# Design review of a minibinder against a Pediococcus LXG domain-containing protein

The target was an LXG domain-containing protein from Pediococcus, possibly a single domain of it.

Target sequence: MRANIQTYAGTISKLTEILEQTGDQVDPFFQELKKWMQLGQVADLDQVKLAEIKNQFQLATDNYRSIEKELTEMQAPIKFIGKHQNLKHDYLRYIEECQKMVDTINPEAKKVNAEDFNASEKAQAEIMGQITKTLTRIMNMLLA

Starting binder sequence: NKRLLRYVVEKLAKAMANGDTDLLVETLTEAARELGDPAAERAPRMTVDELMVELRRVTARIQ

Predicted structure:
Amino acid sequence: MRANIQTYAGTISKLTEILEQTGDQVDPFFQELKKWMQLGQVADLDQVKLAEIKNQFQLATDNYRSIEKELTEMQAPIKFIGKHQNLKHDYLRYIEECQKMVDTINPEAKKVNAEDFNASEKAQAEIMGQITKTLTRIMNMLLA
Amino acid sequence: NKRLLRYVVEKLAKAMANGDTDLLVETLTEAARELGDPAAERAPRMTVDELMVELRRVTARIQ
């Protein structure tokens, strides 16, 4: 069944809320790990602390994934079909990159694969830029 | 500015999903205040159509 504008706006609101809340929740852990990585001191982190950071990254990734089914199964209103496909594609790529970053963290070895971590960080930033651009376009269409 | 843009998207989408005119007013007021735009003072007195016009204009200023 094709969603009306009101239902589609509800999905967009939920997605944006998840992006903001999850980003805010995970950011302190991300900044802490970045600091240790930039100083070359990941091995100085307590194993339990590094495991906590990995767990928080995994929780964030799982939160992003929670709306995936709704987003991919929604039949967007006709005027939004193209933008919705772009949003859907980029959001799935964003989740994949988040999972790649989680997978770079090895608490047992007190290591992070810095090359893969940095590549994921860059990809996440680029994809989020595209998601924001698409969300803004959808908003402008909602206001039209 | 990206953060303000996502705030406006979230709140506008919620307002439209729920038919919530008060949230439209709140959204325009807060966005306009961040920009120093005089629409912030007028928003409570606007009709829905006026709110939509001003939200489009204010959103363009954010971008």

All structures and changes in binding described here were predicted by computer, and none was measured in the lab.

1. The first mutant carried E10R, in the binder's first helix. E10 had rested against target T16 and E17 and made a backbone hydrogen bond to S13, with its negative charge close to that of E17. Predicted binding was greatly enhanced by the change. R10 formed a salt bridge with target E17 and touched T16 and E20, while binder R6 lost its salt bridge to E20. Relief of the repulsion between two acids probably explained the gain. E10R was carried forward.

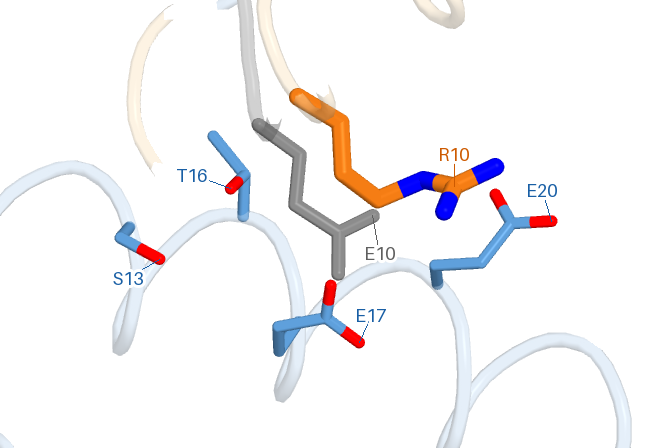
E10R beside target S13, T16, E17 and E20, with the old side chain in gray, the new one in orange and target residues in blue. Each close-up shows one of several predicted models, with close polar atoms joined by dashes; the text goes by what most predictions agree on, which may be fewer bonds.

2. Next to be evaluated was L12T, at a first-helix leucine that lay against target M139 and L143. The result was predicted to bind far more tightly than the best design so far. T12 kept both partners, and binder L5 and V9 gained contacts with target T132 and T136, respectively. The smaller side chain may have let the helix settle more snugly against the target. L12T was retained alongside E10R.

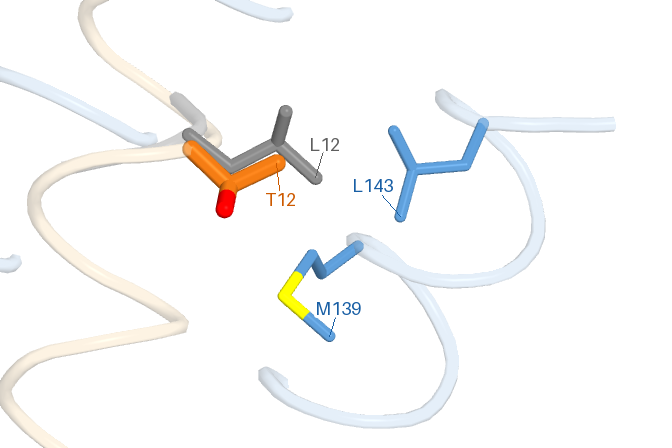
L12T with target M139 and L143.

3. T59Y replaced a threonine in the binder's fourth helix that touched target M139. It yielded a binder expected to grip the target much less firmly than the best design so far. Y59 reached both M139 and L143, but binder V8 lost target M139, and V9 lost L135 and T136. The ring probably made its contacts at the expense of the first helix's fit. T59 stayed.

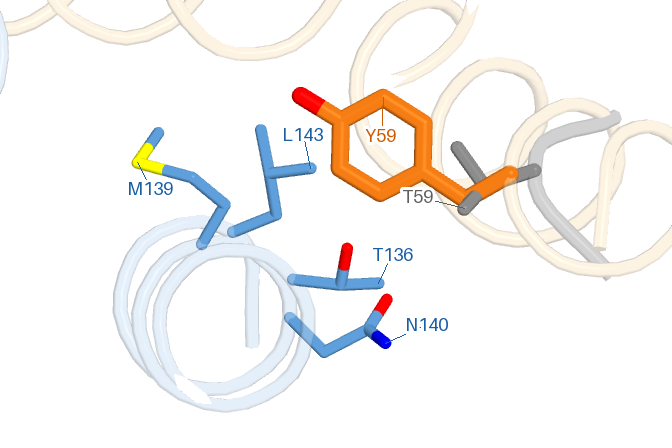
T59Y among target T136, M139, N140 and L143.

4. G19V put a side chain on a binder loop glycine that only grazed target Q6. In predicted binding, this mutant fell far short of the best design so far. It could not be placed reliably on the target, so no contacts explained the loss. Glycine allows backbone angles that valine disfavors, and the loop may have needed that freedom. The change was dropped.

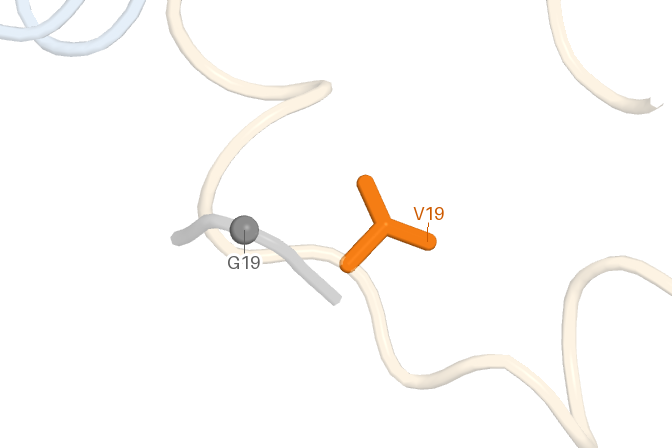
G19V laid onto the earlier design's pose, with no target residue near enough to be drawn.

5. A17N was examined at a first-helix alanine that sat against target A9 and made a backbone hydrogen bond to Q6. Modelled binding was diminished. N17 kept those contacts, touched target G10 and added a hydrogen bond to the backbone of Q6, but binder R10 lost its salt bridge to target E17 and its contact with E20. Accommodating asparagine may have shifted the helix. A17 remained.

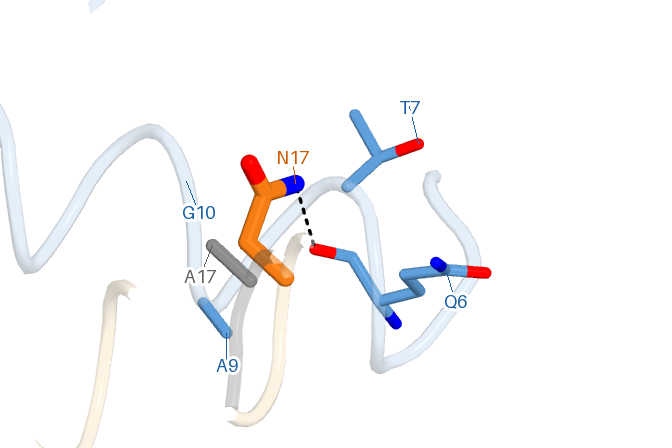
A17N near target Q6, T7, A9 and G10.

6. R10H exchanged the binder arginine that touched target T16, E17 and E20 and paired its charge with E17. The resulting binder was predicted to be about as tight as the best design so far. H10 lay against target S13, T16 and E17 and hydrogen-bonded to E20, while binder R3 gained a salt bridge to target D24. This suggested that avoiding an acid at position 10 mattered more than the particular bridge to E17. R10 was kept.

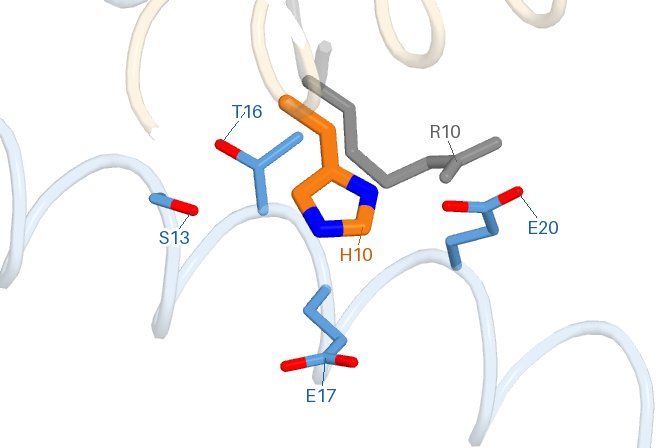
R10H beside target S13, T16, E17 and E20.

7. M52I, at a fourth-helix methionine in contact with target L143, gave a binder computed to hold the target less firmly than the best design so far. I52 still met L143, but binder V9 lost target T136 and R10 lost its salt bridge to E17, although binder R3 and R6 gained contacts. The stiffer, branched side chain may have tilted the binder on the target. The change was not adopted.

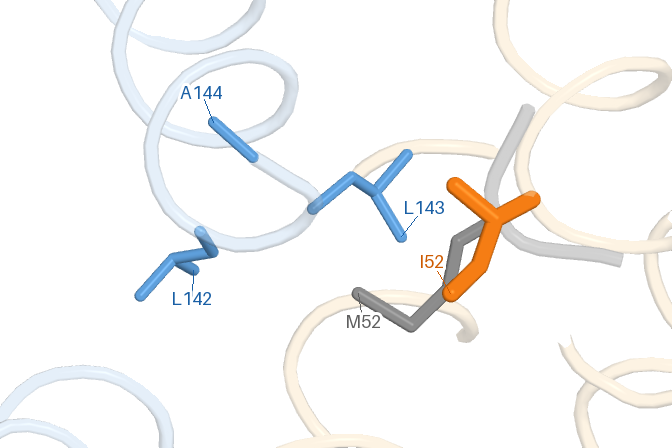
M52I with target L142, L143 and A144.

8. Q63I altered the binder's last residue, a loop glutamine that only brushed target T136. The mutant's predicted binding underperformed the best design so far by a wide margin. No dependable bound arrangement emerged, and the glutamine's faint contact did not account for so large an effect. A hydrophobic side chain may have been ill suited to the chain end. Q63 stayed.

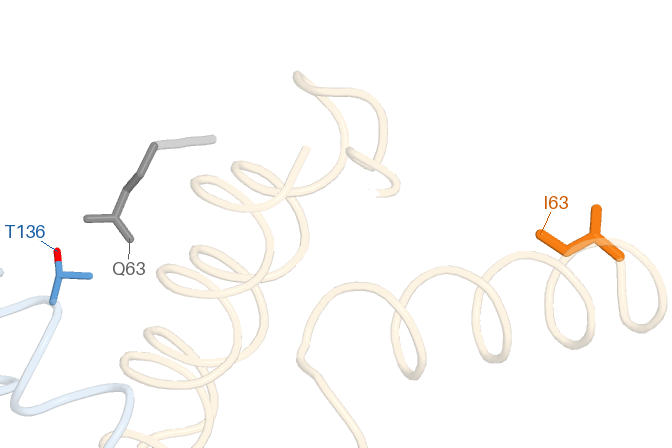
Q63I superimposed on the earlier design's pose, with target T136.

9. T12Y was tested at the binder threonine that nestled against target M139 and L143. Predicted binding was sharply reduced, and the mutant had no trustworthy position on the target. Taken with the advantage of threonine over leucine, this suggested that position 12 had little room and that an aromatic ring kept the helices apart. T12 was retained.

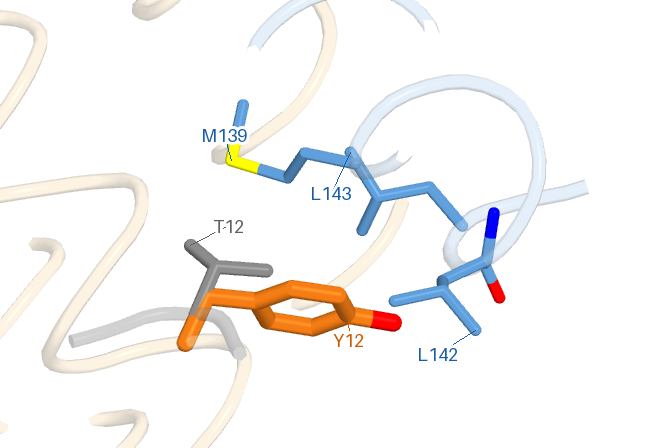
T12Y with target M139, L142 and L143.

10. A17V replaced the binder alanine that touched target A9 and shared a backbone hydrogen bond with Q6. The result was modelled as a far looser binder than the best design so far. Its placement was too uncertain for contacts to be read. Valine's two methyl groups may have been hard to fit so close to the target helix. The change was set aside.

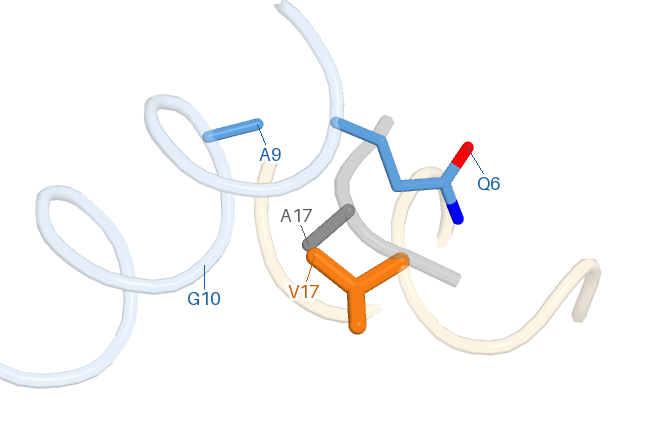
A17V near target Q6, A9 and G10.

11. L55W enlarged a fourth-helix leucine that leaned on target L143. It produced a binder with a much weaker predicted grip than the best design so far. W55 touched both M139 and L143, but binder V8 lost target M139, V9 lost T136, and R10 lost its salt bridge to E17. As with T59Y, a large ring on the fourth helix seemed to unsettle the first. L55 remained.

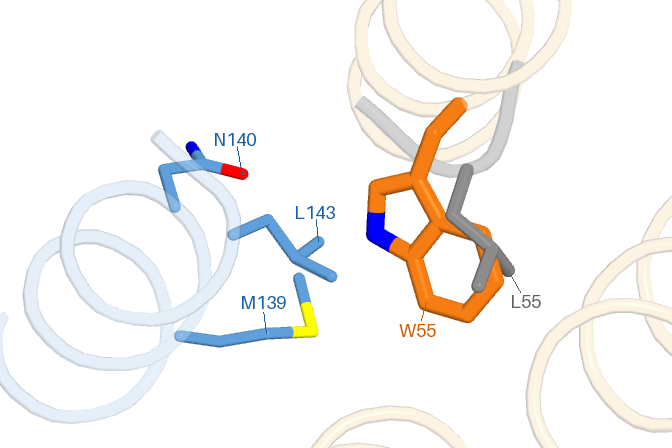
L55W beside target M139, N140 and L143.

12. T59W substituted the binder threonine resting on target M139. This mutant's computed binding trailed that of the best design so far. W59 contacted target T136, M139 and L143 and hydrogen-bonded to N140, while binder L5, V8 and V9 lost target T132, M139 and L135, respectively. Bulk again appeared to disturb the first helix, though the added contacts may have made the loss milder than with tyrosine. T59 was kept.

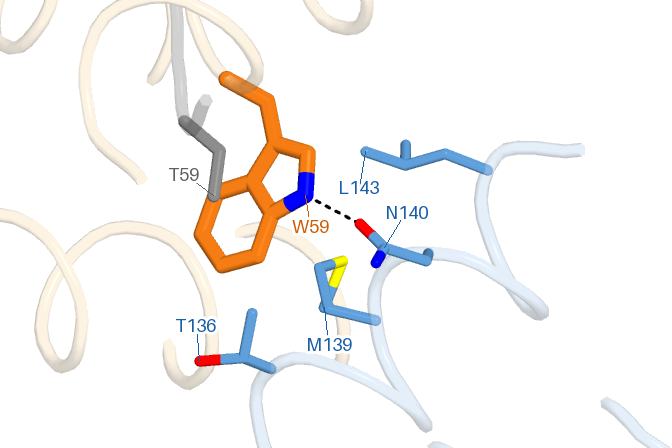
T59W among target T136, M139, N140 and L143.

13. Q63F was examined at the binder's terminal glutamine, which lay just within reach of target T136. Predicted binding was greatly diminished, and no reliable complex was obtained. Isoleucine and phenylalanine differ in shape yet fared alike, which pointed to a preference for a polar residue here, although the contacts offered no mechanism. The change was discarded.

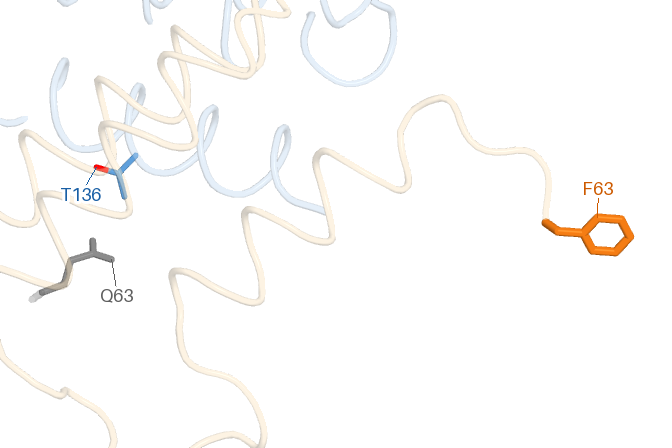
Q63F laid onto the earlier design's pose, with target T136.

14. V9F changed a first-helix valine seated against target L135, T136 and M139. The resulting binder was predicted to be much looser than the best design so far. F9 kept T136 and M139 but traded L135 for L143. Binder L5 and V8 lost their packing on target T132 and M139, and R10 lost its salt bridge to E17. The ring was probably too large for the space that valine filled. V9 stayed.

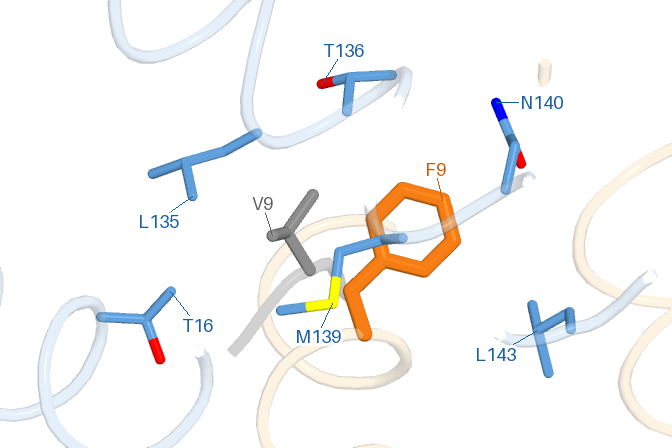
V9F with target T16, L135, T136, M139, N140 and L143.

15. A13I, at a first-helix alanine touching target I12 and S13, yielded a binder expected to grip more firmly than the best design so far. I13 kept those contacts and extended to target M139 and L142. Binder M16 gained target L143, although V8 lost M139 and R56 lost its hydrogen bond to the L143 backbone. Isoleucine probably filled hydrophobic space between the target's helices that alanine had left empty. A13I was carried forward with E10R/L12T.

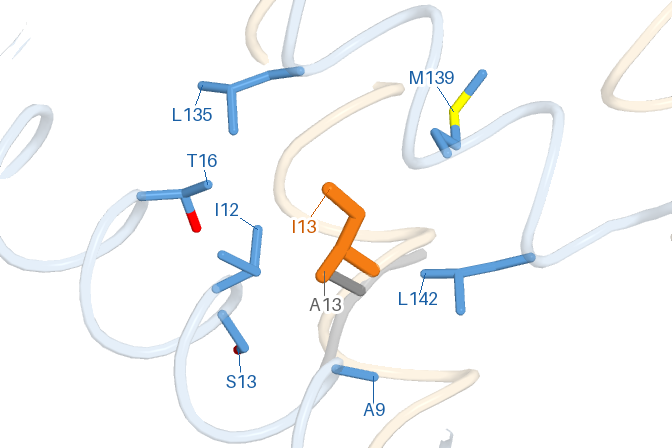
A13I among target A9, I12, S13, T16, L135, M139 and L142.

16. R56V replaced a fourth-helix arginine that lay against target L143. The mutant's predicted binding roughly paralleled that of the best design so far. V56 touched the same leucine, and no other contacts changed. With the arginine's hydrogen bond already gone, modest nonpolar contact seemed sufficient here. R56 was left in place.

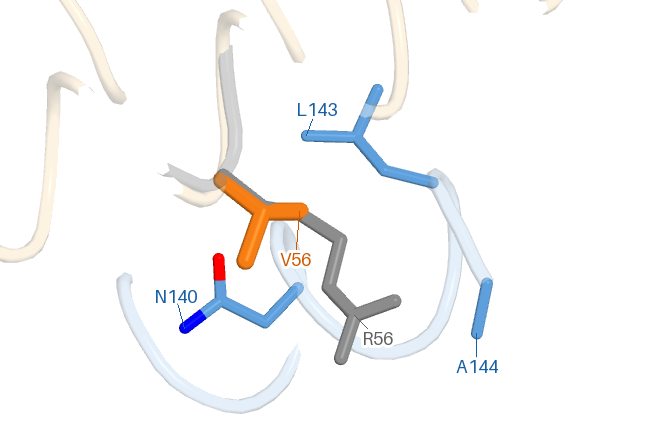
R56V near target N140, L143 and A144.

17. A17T was tested at the binder alanine that still met target A9 and made a backbone hydrogen bond to Q6. Modelled binding was essentially unaffected. T17 added contact with target G10 and a hydrogen bond to the backbone of A9, while binder M16 lost target L142. Its hydroxyl may have offset the extra bulk in a way that valine and the longer asparagine could not, but those were tried before A13I, so the comparison was imperfect. A17 was kept.

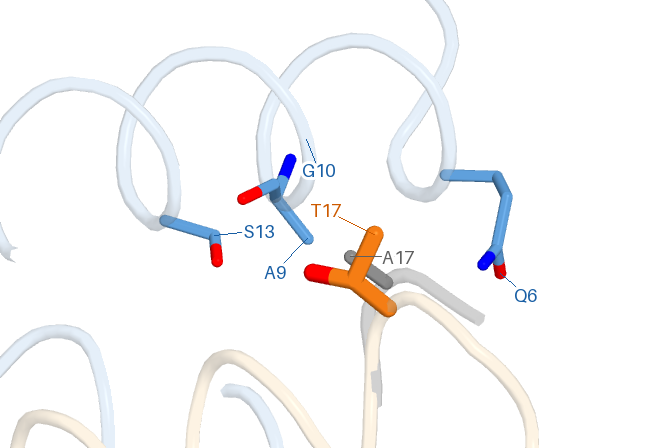
A17T beside target Q6, A9, G10 and S13.

18. K14R was evaluated at a first-helix lysine that made only glancing contact with target S13 and E17. The result was predicted to bind about as tightly as the best design so far. R14 formed a salt bridge with E17, which perhaps added little because binder R10 already paired with that acid. The change was not carried forward.

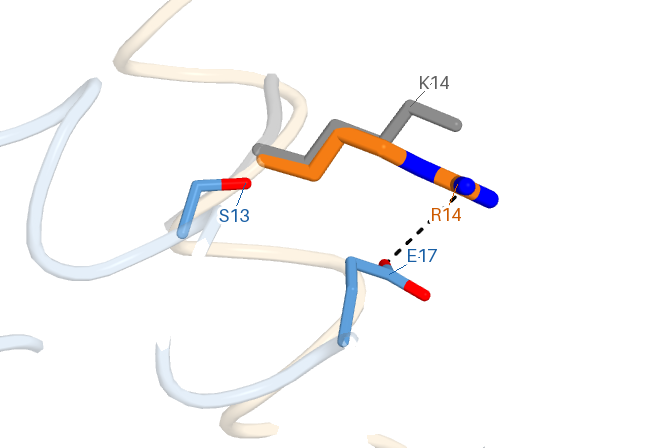
K14R with target S13 and E17.

The best design overall was E10R/L12T/A13I. It ranked far above the starting design in predicted binding, and its interface was modelled with confidence.

Final binder sequence: NKRLLRYVVRKTIKAMANGDTDLLVETLTEAARELGDPAAERAPRMTVDELMVELRRVTARIQ

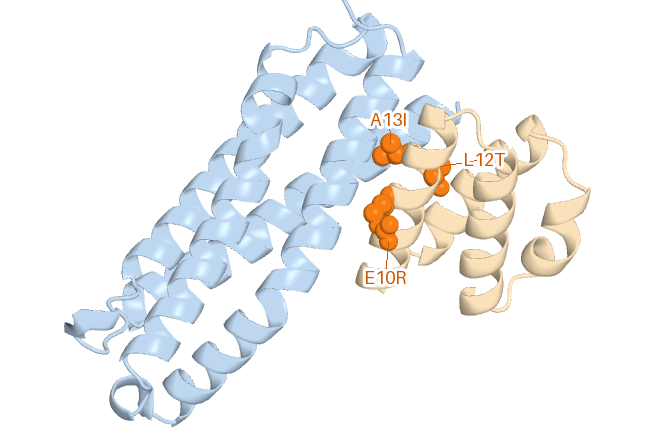
The whole final complex, with the target in pale blue, the binder in pale orange and the side chains of E10R/L12T/A13I as orange spheres.

The predictions favored a binder whose first helix lay closely along the target's hydrophobic patch of I12, L135, M139, L142 and L143. The preferred size differed from one binder position to the next: a compact valine at 9, a small threonine at 12 and a larger aliphatic isoleucine at 13, flanked by L5 and M16. Beside target E17 and E20, binder position 10 did best with arginine or histidine, and a further salt bridge from position 14 brought no clear benefit. At binder position 17, facing target Q6 and A9, alanine or threonine was preferred to asparagine or valine.

The fourth helix supported this interface through M52, R56 and T59, which met target L143 or M139. Methionine was favored over isoleucine at 52, whereas 56 accepted valine. The predictions argued against an acid at binder position 10, aromatic rings at 9, 12, 55 and 59, valine in place of G19, and hydrophobic replacements for Q63. Several bulky side chains gained contacts of their own while the first helix lost some and predicted binding fell, so added bulk appeared useful only where there was space to fill, as at position 13.